Researcher: The target is a putative quinol monooxygenase from Pseudonocardia sp., with this sequence: MFDSPTPPTLLAKLTALPGKDNEVAALLAELAQEVRAEPGNVVFTVHRLRDDQNVFLVYEVYEDEHAFRAHMSTTHGLTFNERIETLVEGGASQLTWLTSNDT

The starting nanobody, numbered sequentially along its chain, is: EVQLVESGGGLVQAGGSLRLSCVASGISIKFQILAWYRQPPGNERDWVATIYVRQIDYADSVKGRFTVSRDNAKNTLYLQMNSLEPEDTATYYCWDFITDIWGQGTLVTVSS

Modeller: Every structure and binding effect discussed here is a computed prediction, not a measurement.

Researcher: What does I33L/V53Y/D57E do to the nanobody?

Modeller: It scores above the start and becomes the working design. In CDR2, V53 touched only target A92; the larger tyrosine also lies against G91 and E85 and hydrogen-bonds to E85, a plausible source of the gain. L33, in CDR1, keeps target F2 but loses M72, and binder R54 eases away from target G90. Position 57 has no steady contact either way.

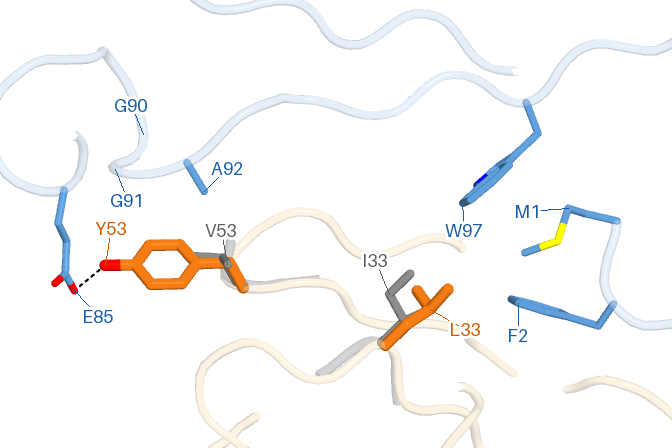
I33L and V53Y near target F2, E85 and A92, with old side chains gray, new ones orange and target residues blue. The close-ups each come from a single predicted structure, whose polar contacts are dashed; only those that persist from model to model count as bonds in the text.

Researcher: How does Y53V/R54G/I98L compare with that?

Modeller: It scores far below and cannot be placed reliably on the target, so its contacts are unknown. It removes the tyrosine that bonded to target E85 and reshapes the CDR3 side chain that met target M72. Glycine may also loosen CDR2.

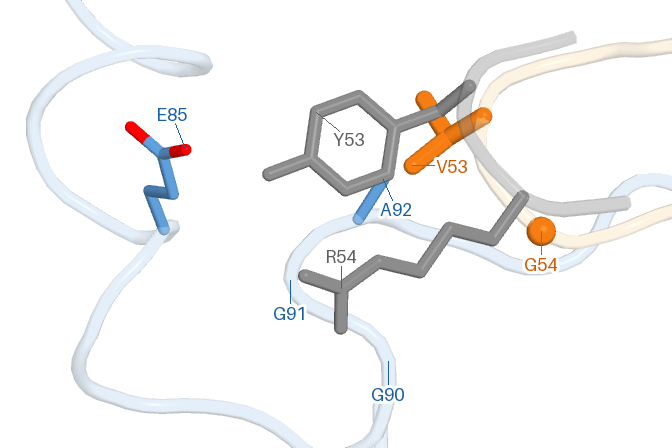
Y53V and R54G beside target E85, G90 and A92.

Researcher: And F31N/Y53K/I98Q?

Modeller: Predicted binding is much weaker. F31, in CDR1, lay along target helix residues L78, N81 and E82, whereas asparagine reaches only L78. K53 meets target N81 and A92 but misses E85 despite its opposite charge, while Q98 still touches target M72. Losing the broad aromatic surfaces probably hurts.

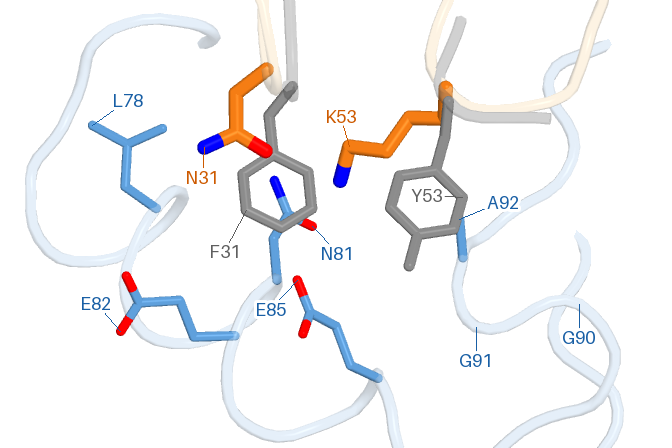
Y53K and F31N with target L78, N81, E82 and E85.

Researcher: What about F31H/Y53K/D100R?

Modeller: This mutant underperforms badly in silico, with no dependable bound arrangement. Besides replacing the same aromatics, it reverses the charge of D100 in CDR3, which formed a salt bridge with target R69. An arginine there might repel that partner.

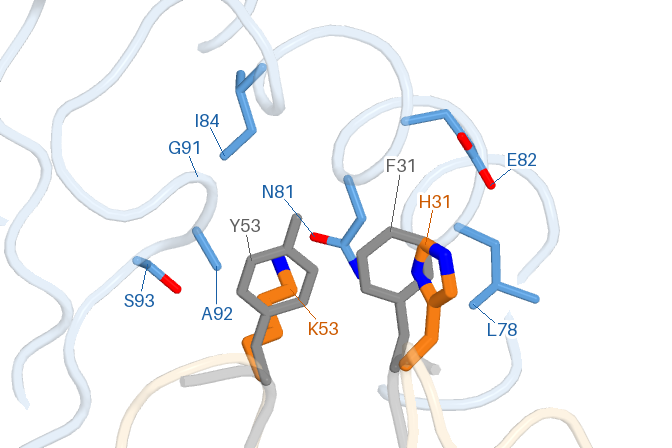
Y53K and F31H laid onto the earlier design's pose, near target L78, N81 and A92.

Researcher: How does L33F/Y53V/I98N fare?

Modeller: It outperforms the working design in silico and replaces it. F33 extends beyond target F2 to M1, M72 and W97. Where I98 simply rested against target M72, N98 hydrogen-bonds to that residue's backbone, and its own backbone bonds to target S73. Binder F97 gains contact with target E65, and R54 with target G90. Together these gains apparently outweigh V53 giving up target E85 and G91.

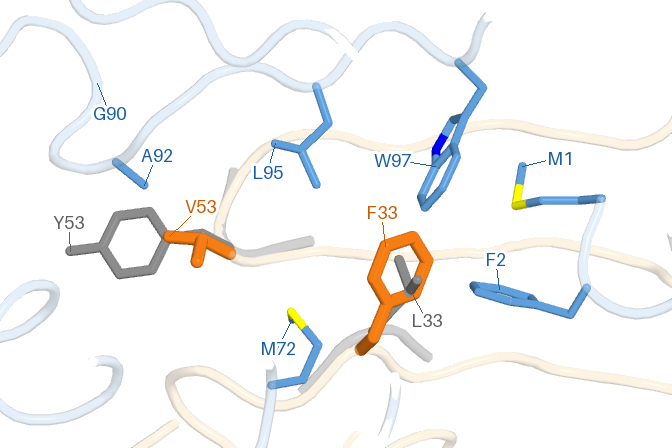
L33F and Y53V with target M1, F2, M72, A92 and W97.

Researcher: What happens with F31V/E57K/N98L?

Modeller: It scores far below the new working design, and no trustworthy complex emerges. Leucine lacks the amide that suited the backbone of target M72, and valine offers less surface than F31 did to target N81 and E82. Either could matter, as could the charge reversal at 57, although E57 had no steady contact.

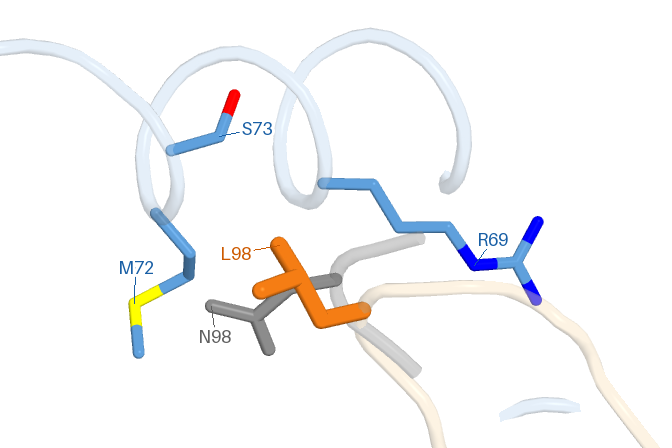
N98L beside target R69, M72 and S73.

Researcher: And Y52F/I56K/N98I?

Modeller: Predicted binding is far weaker. I98 trades the hydrogen bonds to target M72 and S73 for simple contact with M72, the clearest loss. In CDR2, F52 keeps the tyrosine's contacts with target M72 and L95, and position 56 still has no steady partner. Binder F33 adds target F68 and L95, evidently without compensating.

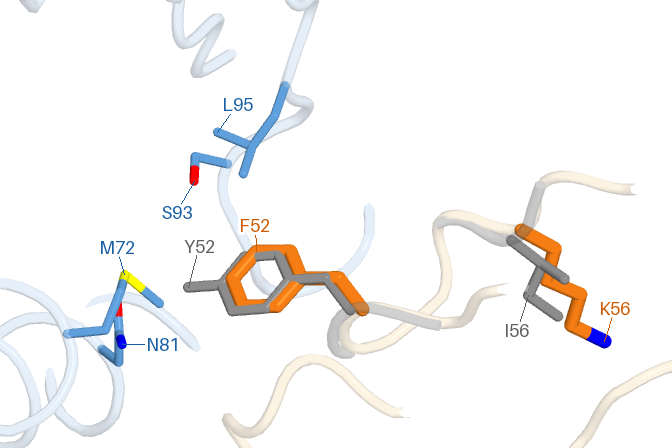
Y52F and I56K with target M72, N81, S93 and L95.

Researcher: Where does F33L/V53Y/I56P land?

Modeller: It scores above the working design and is carried forward. Y53 regains target G91 and the hydrogen bond to E85, now with N98 also in place. L33 retreats to target F2 alone, and binder R54 no longer lies against target G90, though it bonds to its backbone. P56 makes no steady contact; proline might stiffen CDR2, but its share cannot be separated.

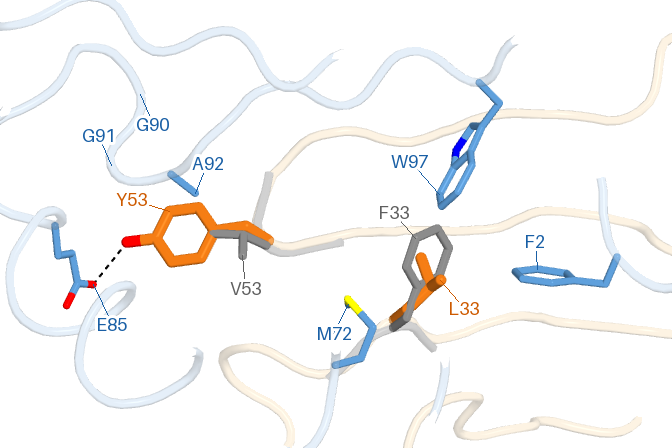
F33L and V53Y near target F2, M72, E85 and G91.

Researcher: What does Y53V/R54K/N98V do from there?

Modeller: It underperforms by a wide margin in silico. V53 loses target E85 and G91, K54 only grazes target G90 where arginine bonded to the backbone, and V98 touches target M72 without asparagine's hydrogen bonds. Shedding polar contacts in CDR2 and CDR3 together is the likely cost.

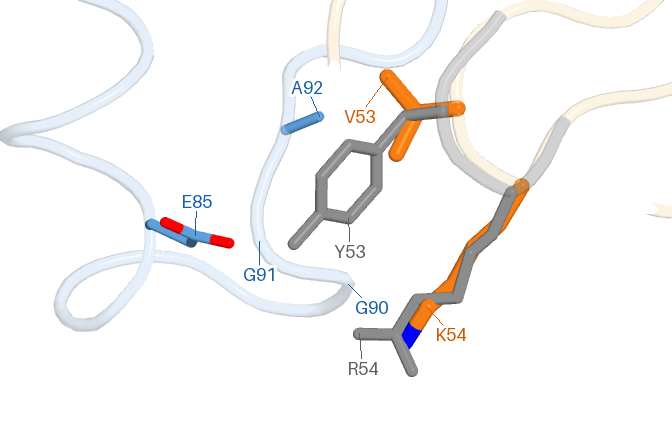
Y53V and R54K beside target E85, G90 and G91.

Researcher: How about T50W/Y52L/N98Q?

Modeller: That scores far below the working design. Position 50, in CDR2, shifts from target M1 to F2 and W97. L52 keeps target M72 and L95 but loses the tyrosine's hydrogen bond to N81, and binder Y53 switches to N81, abandoning target E85 and G91. Q98 lacks the hydrogen bonds of N98, suggesting that the amide's reach matters.

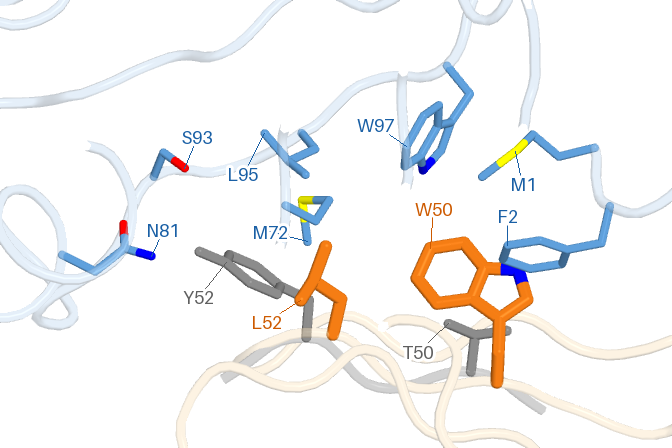
Y52L and T50W among target F2, M72, N81, L95 and W97.

Researcher: And Y53F/E57D/F97M?

Modeller: Much weaker binding is predicted. F97, in CDR3, nestled among target F2, E65, F68, R69 and M72; flexible methionine retains only F68 and R69, including the backbone hydrogen bond. Lacking a hydroxyl, F53 leaves target E85 and sits against N81 and A92. Position 57 remains marginal, so the other mutations seem likelier causes.

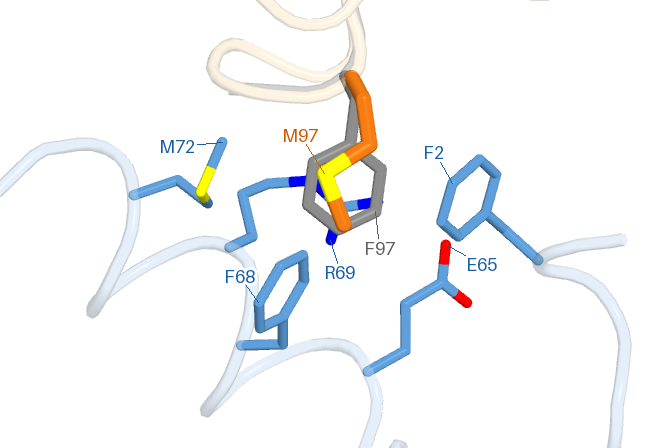
F97M with target F2, E65, F68, R69 and M72.

Researcher: What comes of Y53V/Q55H/F97L?

Modeller: It underperforms heavily in silico. L97 keeps its backbone bond to target R69, but its side chain covers only F2 and F68. H55, in CDR2, stays against target Q94 yet loses glutamine's hydrogen bond to the backbone of strand residue L95. V53 again gives up target E85. Each loss may contribute.

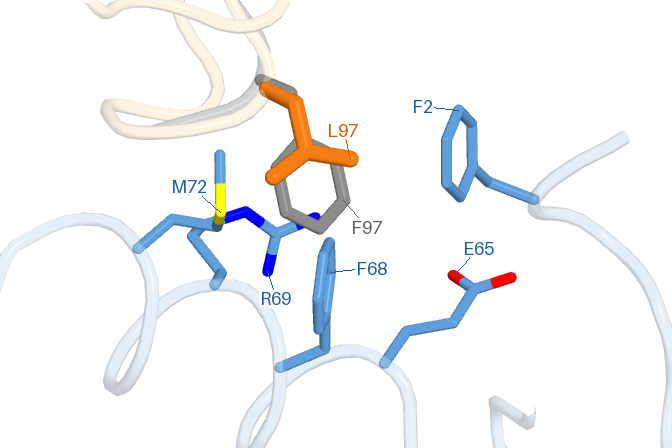
F97L among target F2, F68, R69 and M72.

Researcher: How does F31G/R54H/N98G compare?

Modeller: It scores far below the working design. G31 and H54 have no steady contacts, leaving target N81, E82 and G90 without those partners, and G98 merely brushes target R69. The unchanged binder Y53 also loses target E85 and G91, which suggests it depends on its surroundings for positioning.

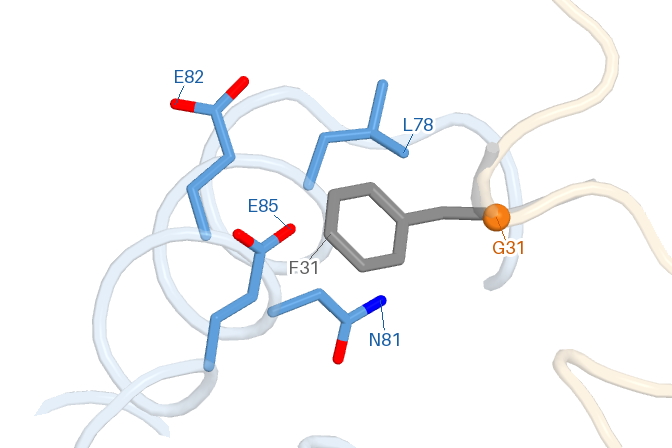
F31G beside target L78, N81, E82 and E85.

Researcher: What about L33V/Y52L/F97W?

Modeller: Predicted binding is much weaker. V33 still meets target F2, and W97 keeps most of the phenylalanine's contacts while hydrogen-bonding to target E65, so contacts there explain little. L52, however, loses target M72 and N81, and binder Y53 swaps target E85 for N81. That switch accompanies both Y52L mutants, hinting that Y52 helps orient its neighbour.

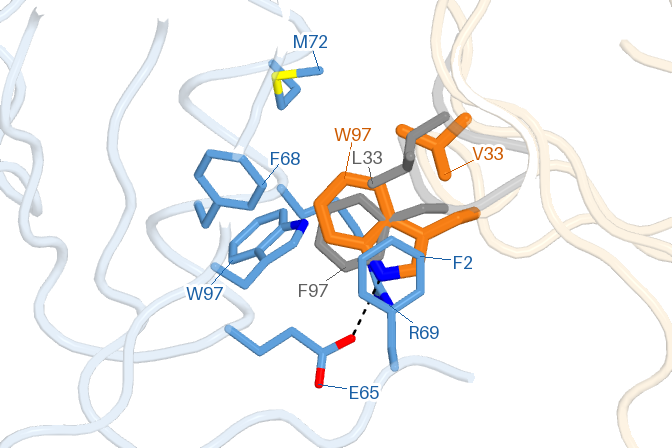
F97W and L33V near target F2, E65, F68 and M72.

Researcher: And F31E/R54G/N98R?

Modeller: The mutant scores far below the working design, and its placement is too uncertain to read contacts from. E31 would bring negative charge near target E82 and E85, while G54 and R98 replace side chains that bonded to the target's backbone. These are only possible causes.

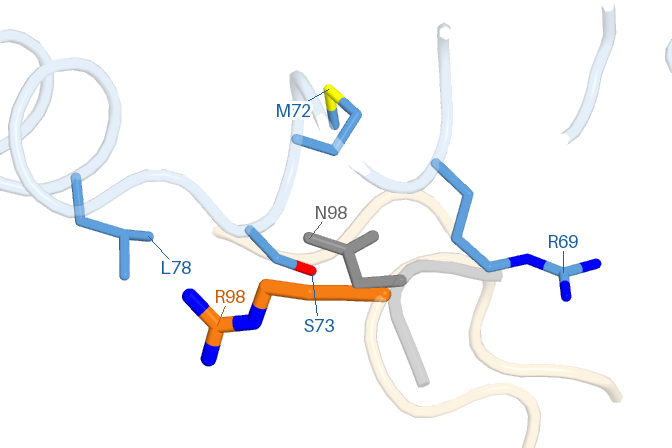
N98R with target R69, M72, S73 and L78.

Researcher: What is the outcome for Y52D/Y53F/N98E?

Modeller: It underperforms sharply in silico, without a credible binding geometry. Aspartate would put a charge where Y52 met the hydrophobic target residues M72 and L95. The side chains of F53 and E98 would also be unable to donate the hydrogen bonds their predecessors made.

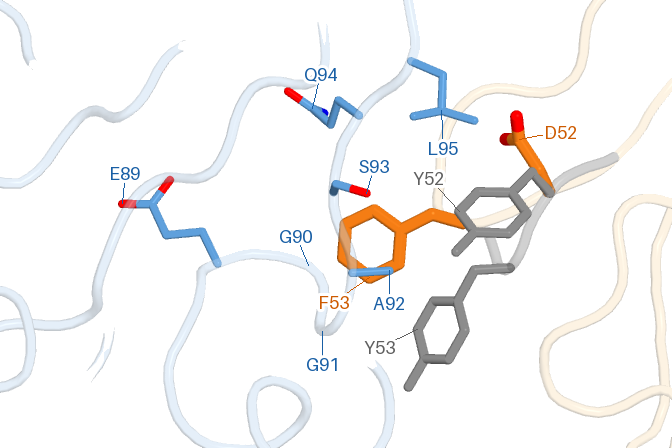
Y53F and Y52D laid onto the earlier design's pose, near target G91, A92 and L95.

Researcher: How does K30Q/Y53N/N98P do?

Modeller: Its predicted binding is far weaker. In CDR1, the salt bridge from K30 to target E85 becomes a hydrogen bond from neutral glutamine. N53 keeps target A92 but bonds to the backbone of G90 instead of E85, and P98 only leans on target M72. A looser hold on E85 plausibly compounds the loss of the N98 bonds.

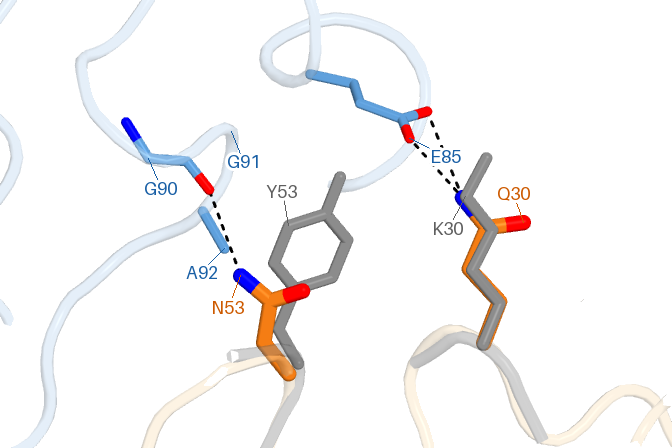
Y53N and K30Q beside target E85, G90 and A92.

Researcher: And F31Y/Y53F/N98W?

Modeller: It scores far below the working design and yields no reliable complex. The aromatic swaps look mild, but one adds a hydroxyl near target N81 and E82 and the other removes the hydroxyl that served E85. Tryptophan may also be too bulky beside target M72 and S73.

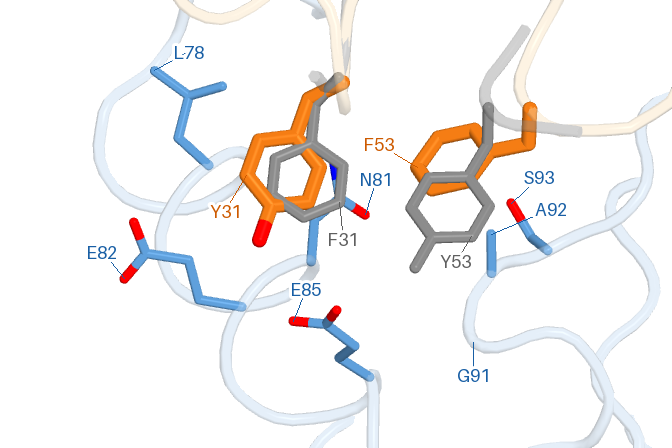
F31Y and Y53F with target N81, E82, E85 and A92.

Researcher: Which design is best overall?

Modeller: The one carrying I33L/V53Y/I56P/D57E/I98N. It scores far above the start, with a confidently predicted interface: EVQLVESGGGLVQAGGSLRLSCVASGISIKFQLLAWYRQPPGNERDWVATIYYRQPEYADSVKGRFTVSRDNAKNTLYLQMNSLEPEDTATYYCWDFNTDIWGQGTLVTVSS

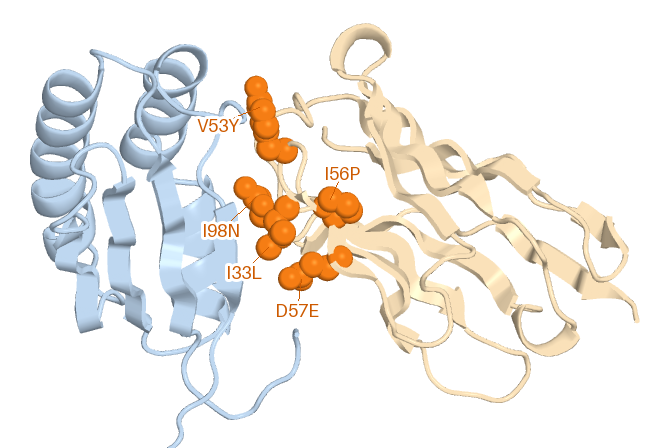
The whole final complex, with the target pale blue, the binder pale orange and side chains that differ from the start as orange spheres.

Researcher: So what does this target want from a binder?

Modeller: The mutations came in groups, so individual preferences are inferred. In CDR3, the predictions favor phenylalanine at 97 filling the patch around target F2, F68 and M72, asparagine at 98 bonding to target M72 and S73, and aspartate at 100 facing target R69.

In CDR2, they favor tyrosines at 52 and 53, whose rings provide packing while their hydroxyls reach target N81 and E85, although valine at 53 appears in one improved mutant. R54 and Q55 supply hydrogen bonds to the target's backbone. P56 and E57 are carried along without a clear contact role.

In CDR1, they favor positive K30 beside target E85, F31 against the target helix, and a hydrophobic leucine or phenylalanine at 33, which joins binder W95 against target F2.

They disfavor combinations that replace the rings at binder positions 31, 52 or 97, reverse the charge at 100, or trade away N98, even for glutamine.